# A helical minibinder against 2-amino-4-hydroxy-6-hydroxymethyldihydropteridine pyrophosphokinase

The starting design was an 82-residue minibinder that sat with its second, third and fourth helices against a patch of helices and loops on 2-amino-4-hydroxy-6-hydroxymethyldihydropteridine pyrophosphokinase, an enzyme of folate biosynthesis.

Target sequence: MTTVLLSLGSNVQPRRYLHAAVAALRERFGALQVSPAYRTAAVGFDGPAFLNNAVAIETDLPLQELDDWLHALEDAHGRDRSGPRFSDRTLDIDVVFYGDLVVEGPGHLRIPRPELKHAFVLKPLADIAPDFIDPVSGLDLATLWRAHAQFGEAFEVVDLD

Starting binder: SIEEAKRRLKEEFGRTAARFGPESPPAVAVFVKYLLLQQLGPPAAAKFDRIMTDPALYRRNAEALREILRRLRRRLRRLLRR

The two are predicted to dock like this:
Amino acid sequence: MTTVLLSLGSNVQPRRYLHAAVAALRERFGALQVSPAYRTAAVGFDGPAFLNNAVAIETDLPLQELDDWLHALEDAHGRDRSGPRFSDRTLDIDVVFYGDLVVEGPGHLRIPRPELKHAFVLKPLADIAPDFIDPVSGLDLATLWRAHAQFGEAFEVVDLD
Amino acid sequence: SIEEAKRRLKEEFGRTAARFGPESPPAVAVFVKYLLLQQLGPPAAAKFDRIMTDPALYRRNAEALREILRRLRRRLRRLLRR
Repeated sequence: MTTVLLSLGSNVQPRRYLHAAVAALRERFGALQVSPAYRTAAVGFDGPAFLNNAVAIETDLPLQELDDWLHALEDAHGRDRSGPRFSDRTLDIDVVFYGDLVVEGPGHLRIPRPELKHAFVLKPLADIAPDFIDPVSGLDLATLWRAHAQFGEAFEVVDLD
Repeated sequence: SIEEAKRRLKEEFGRTAARFGPESPPAVAVFVKYLLLQQLGPPAAAKFDRIMTDPALYRRNAEALREILRRLRRRLRRLLRR
């Protein structure tokens, strides 16, 4: 069993699509830890605000099989992979951490995800996994969040239910 | 640039370790700043400086640095090499 930390985002019917994603993850992986969902501004384009949250799972799936499964889940919810980067998303799910694995180099499957530096990724993860160790820095997520420039800022929580 | 900032912090870590000892609180603080710069970028490293100089947090910071050192001693010593 490997602890995996996922980051979820949506800015098209985001309550609906995040709720559906969490339900699908729970059905597939069993008991989850699910963070609050936060309203955040779109990064890199003008668009509707996002809702972002995080999910922690335990799985025996190898990273590539997990990534394939998550892509299939995104596709089932109408994700348009042909659109511009940083465009509107019905559902975006990323593997941020896969245990203590470090996968570097070019490509879309970089672990830990470089987007960890953004509050919309880091804060929800620190909510549910404060003691989890980032294998790159060796610091836990609570320490990383406390050091983040936006620590102490108010974030709008949105109930997915 | 981030690479330039990392180089300067590595040099500062070497000087601080030489003056106060590699596992001294000042050296560990510079080491943690280097890790934060790597993972979160310059704003986090700057914020860490402000936290570490806040006298209201002195005891808590000292305890946190000792825990970090215990976990990361091997990485800290590796950064000193070369």

On binder helix 2, L35, L36 and L40 covered a largely nonpolar surface that included target L139, L144 and A147, while Q39 hydrogen-bonded to target D134. From helix 3, K47 reached the backbone of target R146 and H148. Helix 4 laid I68, L72 and R75 along the target loop from P135 to L139.

All structures and effects below came from computation, so they are plausible predictions that no experiment has checked. Each round mutated the parent, meaning the best design up to that point, and was compared with it.

## Helix 2 and the backbone hydrogen bonds

Round 1 combined L35S with Q39D, and predicted affinity was lower. In the parent, L35 rested against target S137 and L139, while Q39 hydrogen-bonded to target D134 and lay against L116, V136 and L144. The variant could not be placed reliably, so its contacts were unknown. An aspartate beside target D134 would probably be repelled, and serine offers little nonpolar surface, but this round did not separate the two effects.

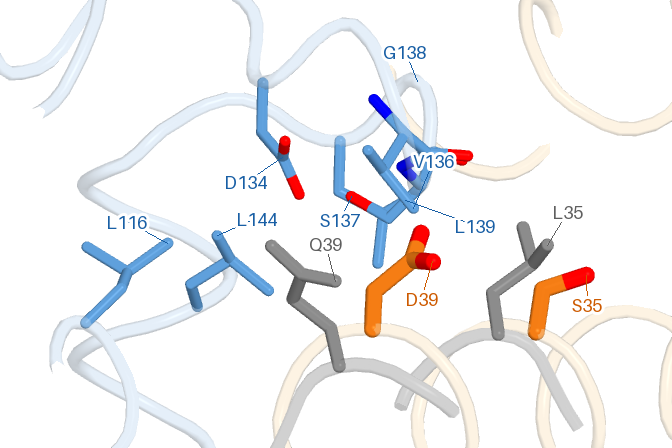
L35S and Q39D laid onto the parent's pose near target D134, S137 and L139, with old side chains in gray, new ones in orange and target residues in blue. Each close-up shows one of several predicted models, with close polar atoms joined by dashes; the discussion ignores those that don't recur across predictions.

Round 2 tried L35A alone, which was predicted to be neutral. Alanine still met target S137 but no longer reached L139, and binder R71 and R75 picked up contacts with target D140 and G138, respectively. The full leucine therefore seemed dispensable, although with nothing gained it stayed in the parent.

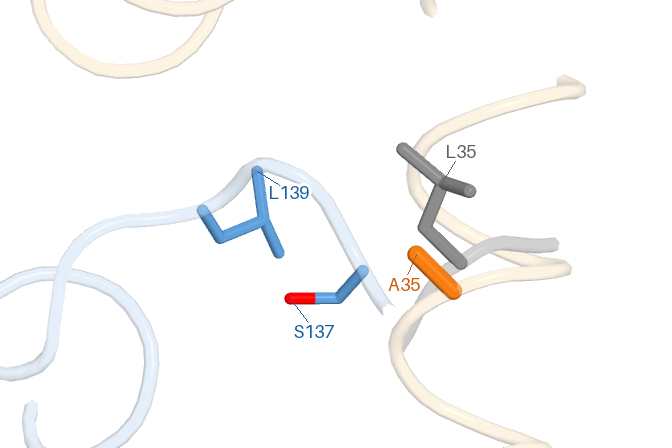
L35A beside target S137 and L139.

In round 3, A44F and R75L together reduced predicted binding. Binder A44 had only grazed target A147, whereas R75 had hydrogen-bonded to the backbone of target P135, V136 and S137. No dependable pose emerged for the variant. A leucine side chain cannot donate hydrogen bonds to a loop's carbonyls, and phenylalanine may have been too large for position 44, so either mutation could have been responsible.

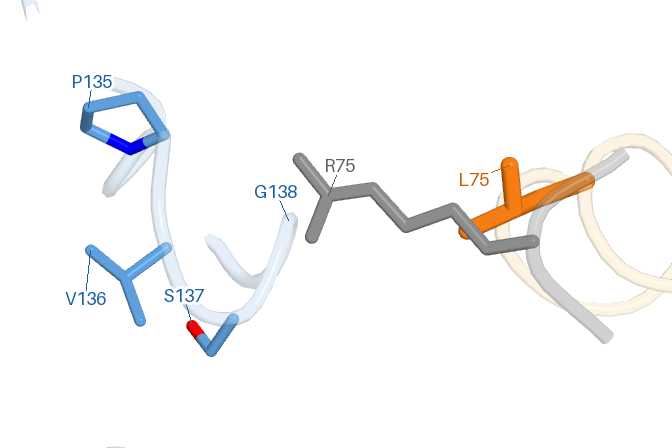
R75L laid onto the parent's pose, next to target P135, V136, S137 and G138.

K47V, in round 4, was predicted to be deleterious. The lysine had stretched across target A147 to hydrogen-bond with the backbone of R146 and H148, and the valine variant had no well-defined position on the target. Lysine probably suited this spot because its long hydrocarbon stem carries an amino group out to the carbonyls at the end of a target helix. Valine has neither the reach nor the donor.

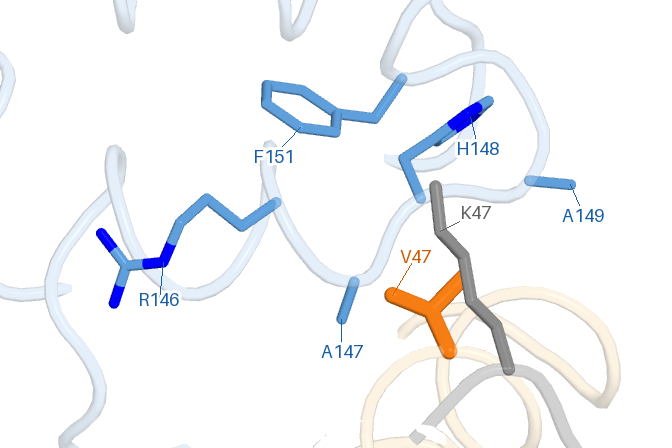
K47V superimposed on the parent's pose, with target R146, A147 and H148.

## Helix 4 and positions outside the interface

Round 5 introduced A64F, and predicted affinity was much higher. Alanine had made no consistent contact with the target, but the phenylalanine lay against target R146 and A147, and binder R75 also gained contact with target G138. The ring likely filled space that a methyl group had left open, covering the small alanine and the nonpolar part of the arginine on the target helix. This variant became the parent.

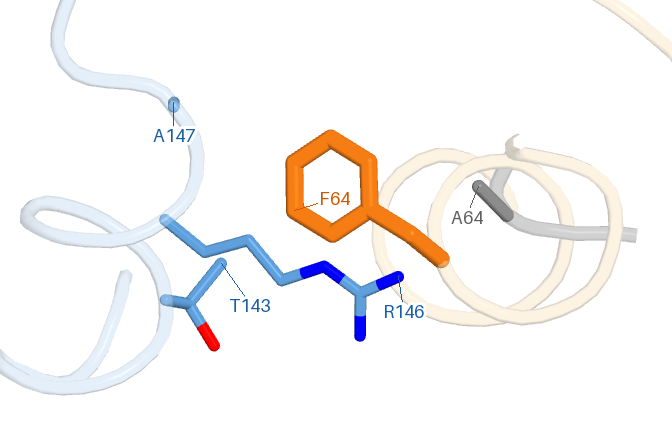
A64F near target T143, R146 and A147, with the old binder laid onto the new pose.

Round 6 paired P26E with R71A, a combination predicted to be very harmful. Binder position 26 had no lasting target contact with either side chain. R71 had formed a salt bridge with target D140, and alanine put nothing in its place. Binder I68 also lost target L139, while R75 lost its hydrogen bond to the target S137 backbone and its contact with G138. Helix 4 appeared to have loosened, but either mutation might have caused that.

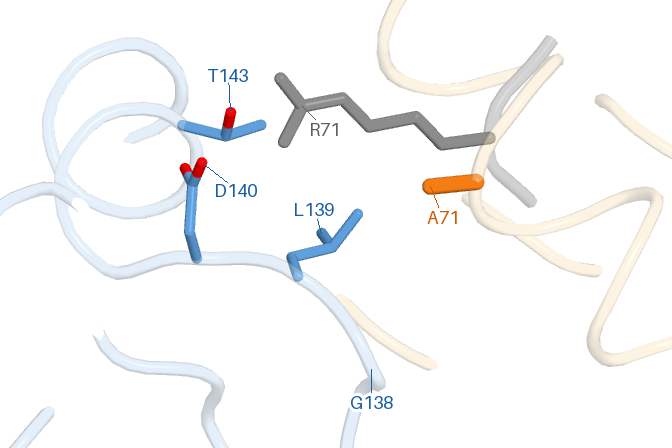
R71A opposite target G138, L139, D140 and T143.

With R71T in round 7, predicted binding was essentially unchanged, and the parent was kept. Threonine gave up the salt bridge to target D140 and only brushed G138 and L139. That salt bridge thus seemed to be worth little overall, and its loss alone was unlikely to explain round 6. P26E, or something particular to alanine at 71, remained possible causes.

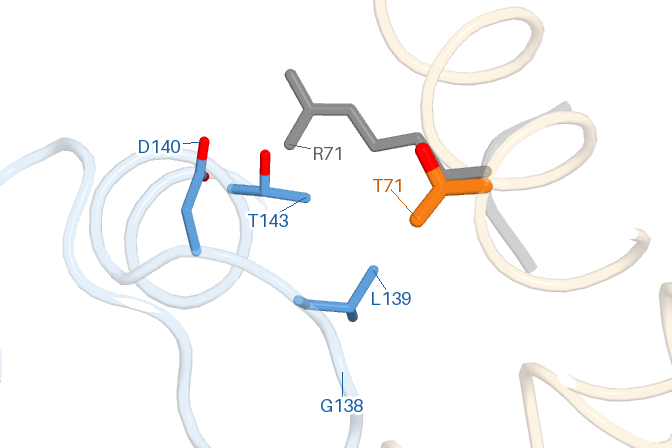
R71T with target G138, L139, D140 and T143.

Round 8 made S1M at the binder's N terminus, and predicted affinity was lower. Neither residue engaged the target. Elsewhere, binder F64 lost target R146 and A147 and binder I68 lost target L139, while L35, L40 and L72 gained contacts with target L139, K117 and G138, respectively. These shifts suggested a different seating, but did not explain how so remote a mutation produced it.

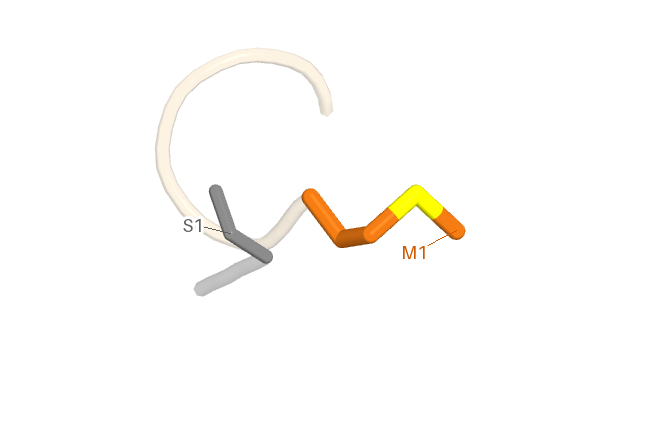
S1M, with no target residue close enough to be drawn.

Predicted binding was sharply reduced by I68Q in round 9. Isoleucine had nestled against target L139 and T143, and the glutamine variant could not be docked with any certainty. The likely problem was putting a polar amide, which needs water or hydrogen-bond partners, where a compact hydrophobic side chain had fitted.

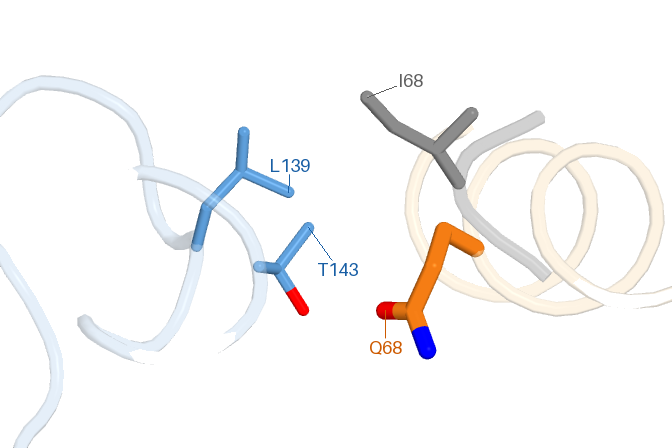
I68Q laid onto the parent's pose, beside target L139 and T143.

Round 10 tested I68Y at the same position, and it was predicted to be strongly deleterious. Tyrosine still touched target L139 and T143. However, binder K47 and F64 both lost contact with target A147, and R75 lost its hydrogen bond to the target S137 backbone. The larger ring may have propped the surfaces apart. Taken with I68Q, this suggested that both size and polarity mattered here, and isoleucine stayed.

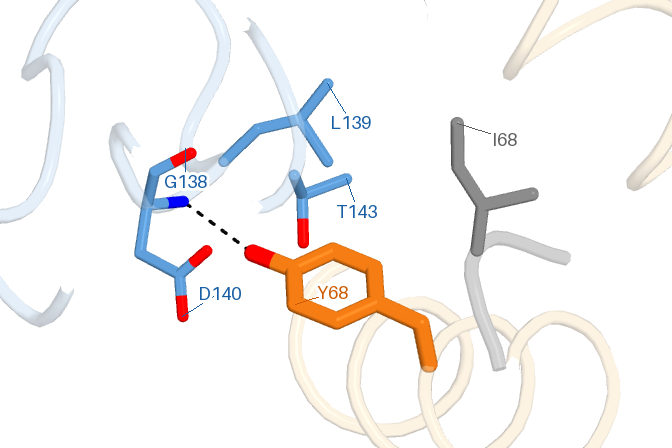
I68Y among target G138, L139, D140 and T143.

## Around target D134 and A147

In round 11, Q39R was predicted to be harmless, though no better than the parent, and it was not kept. Arginine replaced the hydrogen bond to target D134 with a salt bridge, stayed against V136 and also reached L116. Binder R71 gained target L139, while L35 lost target S137 and R75 lost target G138. Glutamine and arginine are both long hydrogen-bond donors, which may be why either suited the aspartate.

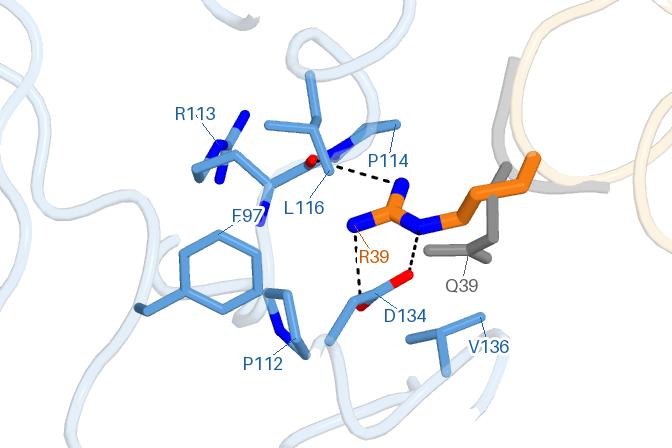
Q39R and its target surroundings, including L116, D134 and V136.

Round 12 brought A44W and K47Q together on helix 3, and predicted affinity was far lower. A44 had sat at the edge of contact with target A147 and A149, and K47 had bonded to the backbone of target R146 and H148. The variant's placement was too uncertain to read contacts from. Tryptophan could have crowded the target, and glutamine is shorter than lysine and uncharged, but the share of each was unresolved.

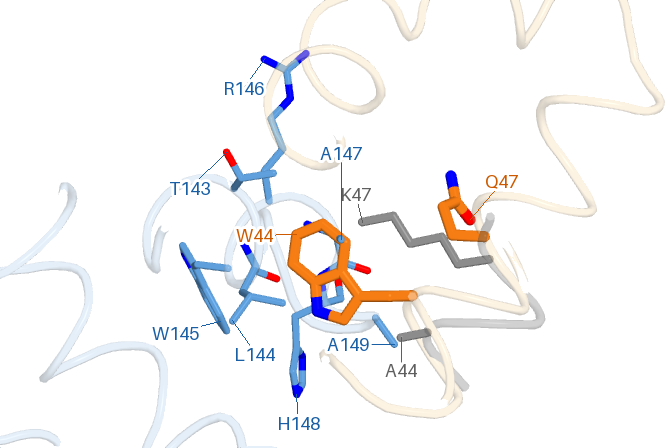
A44W and K47Q overlaid on the parent's pose, near target R146, A147, H148 and A149.

F64Q followed in round 13 and greatly reduced predicted binding. Glutamine hydrogen-bonded to target T143 but gave up the ring's contacts with R146 and A147. Binder R71 traded its salt bridge with target D140 for contact with I133, and R75 lost its packing against target S137, although L36 and L40 gained target L139 and K117. A new hydrogen bond apparently could not replace the broad nonpolar face of phenylalanine.

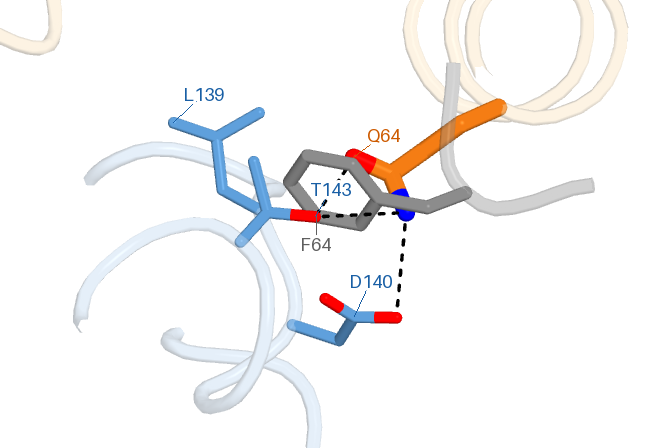
F64Q near target L139, D140 and T143, with the old binder laid onto the new pose.

Round 14 made G41R, which was predicted to be highly harmful. The glycine, in the loop between binder helices 2 and 3, had no stable target contact, and the variant gave no trustworthy pose, so contacts did not explain the result. Glycine can adopt backbone angles that other residues find costly, and the turn may have relied on that. A long cation near target K117 might also have been unwelcome.

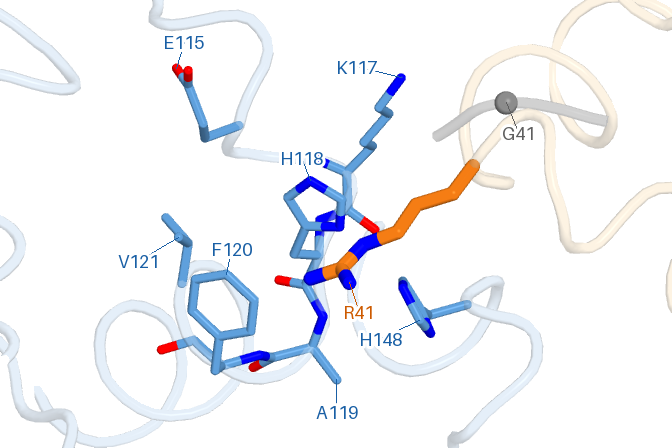
G41R laid onto the parent's pose, with target E115, K117, H118 and H148 among the residues drawn.

## Helix 4 along the target's L139 loop

For R71Q, in round 15, predicted binding was improved. In place of the salt bridge, glutamine hydrogen-bonded to the backbone and side chain of target D140 and to T143, while leaning on L139. Its shorter, neutral amide can both donate and accept, and probably matched this polar spot better than arginine or threonine had. The gain came even though binder I68 lost target L139 and T143, and binder K47 and E67 came near the like charges of target R146 and D140. R71Q joined A64F in the parent.

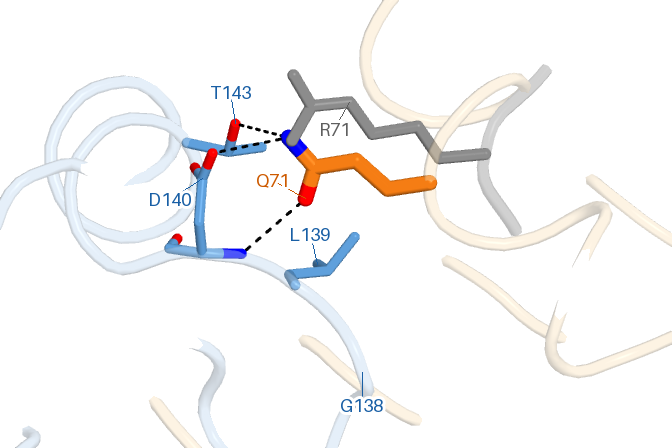
R71Q facing target G138, L139, D140 and T143.

Round 16 combined P25E and L72G, and the pair was predicted to be beneficial. Binder position 25 made no regular target contact before or after. L72 had rested on target L139, which glycine only skimmed, but binder L35 now met target L139 and I68 regained target L139 and T143. R75 lost its hydrogen bond to the target S137 backbone. Removing the leucine may have let its neighbors settle closer, or replacing proline may have altered helix 2. Neither was tested alone, and both were carried forward.

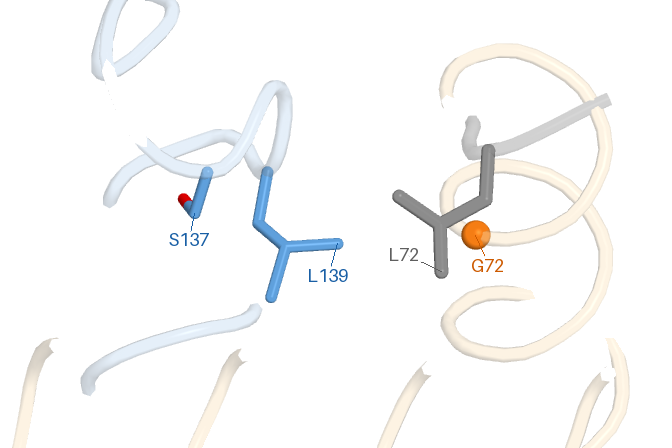
L72G next to target S137 and L139.

R74Q left predicted affinity about the same in round 17. The arginine had made only glancing contact with target I133 and G138, and glutamine made none that persisted. This rim position seemed to contribute little, and the parent was retained.

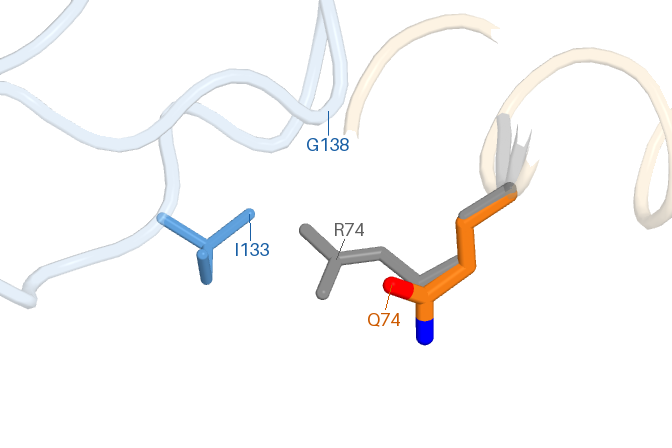
R74Q with target I133 and G138.

## The interface as a whole

The best design was the one from round 16, carrying P25E, A64F, R71Q and L72G. Its predicted affinity was much higher than that of the starting design, and its interface was modelled with confidence.

Final binder: SIEEAKRRLKEEFGRTAARFGPESEPAVAVFVKYLLLQQLGPPAAAKFDRIMTDPALYRRNAEFLREILRQGRRRLRRLLRR

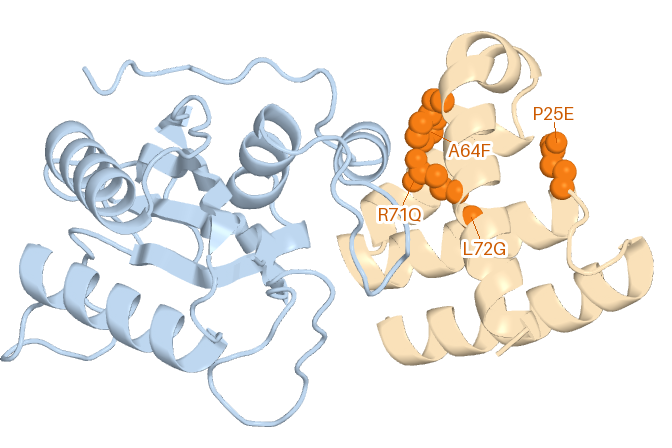
The whole final complex, with the target in pale blue, the binder in pale orange and side chains that differ from the start as orange spheres.

The predictions favored well-fitted nonpolar side chains over target L139, T143, R146 and A147. That meant phenylalanine at binder position 64, where alanine and glutamine were much poorer, and a compact hydrophobe such as isoleucine at 68. Binder L36 and L40 extended the cover over target L144, A147 and H148 but were never varied, while L35 tolerated alanine.

Around that center, the predictions favored hydrogen bonds from side chains of suitable length: glutamine at binder 71 for target D140 and T143, lysine at 47 for the target R146 and H148 backbone, and glutamine or arginine at 39 for target D134. Salt bridges from 39 and 71 offered no predicted advantage over a neutral amide. Binder R75 bonded to the target V136 backbone and N61 to target R146, though neither was tested alone. Glycine at binder 72 was favored in company with P25E.

The changes to avoid, by these predictions, were glutamine at binder 64 or 68, a bulky tyrosine at 68, a short nonpolar residue at 47, arginine in place of the loop glycine at 41 and, for unclear reasons, methionine at 1. Large aromatics at 44, leucine at 75, and the pairs L35S with Q39D and P26E with R71A also looked unfavorable, but that evidence came only from double mutants.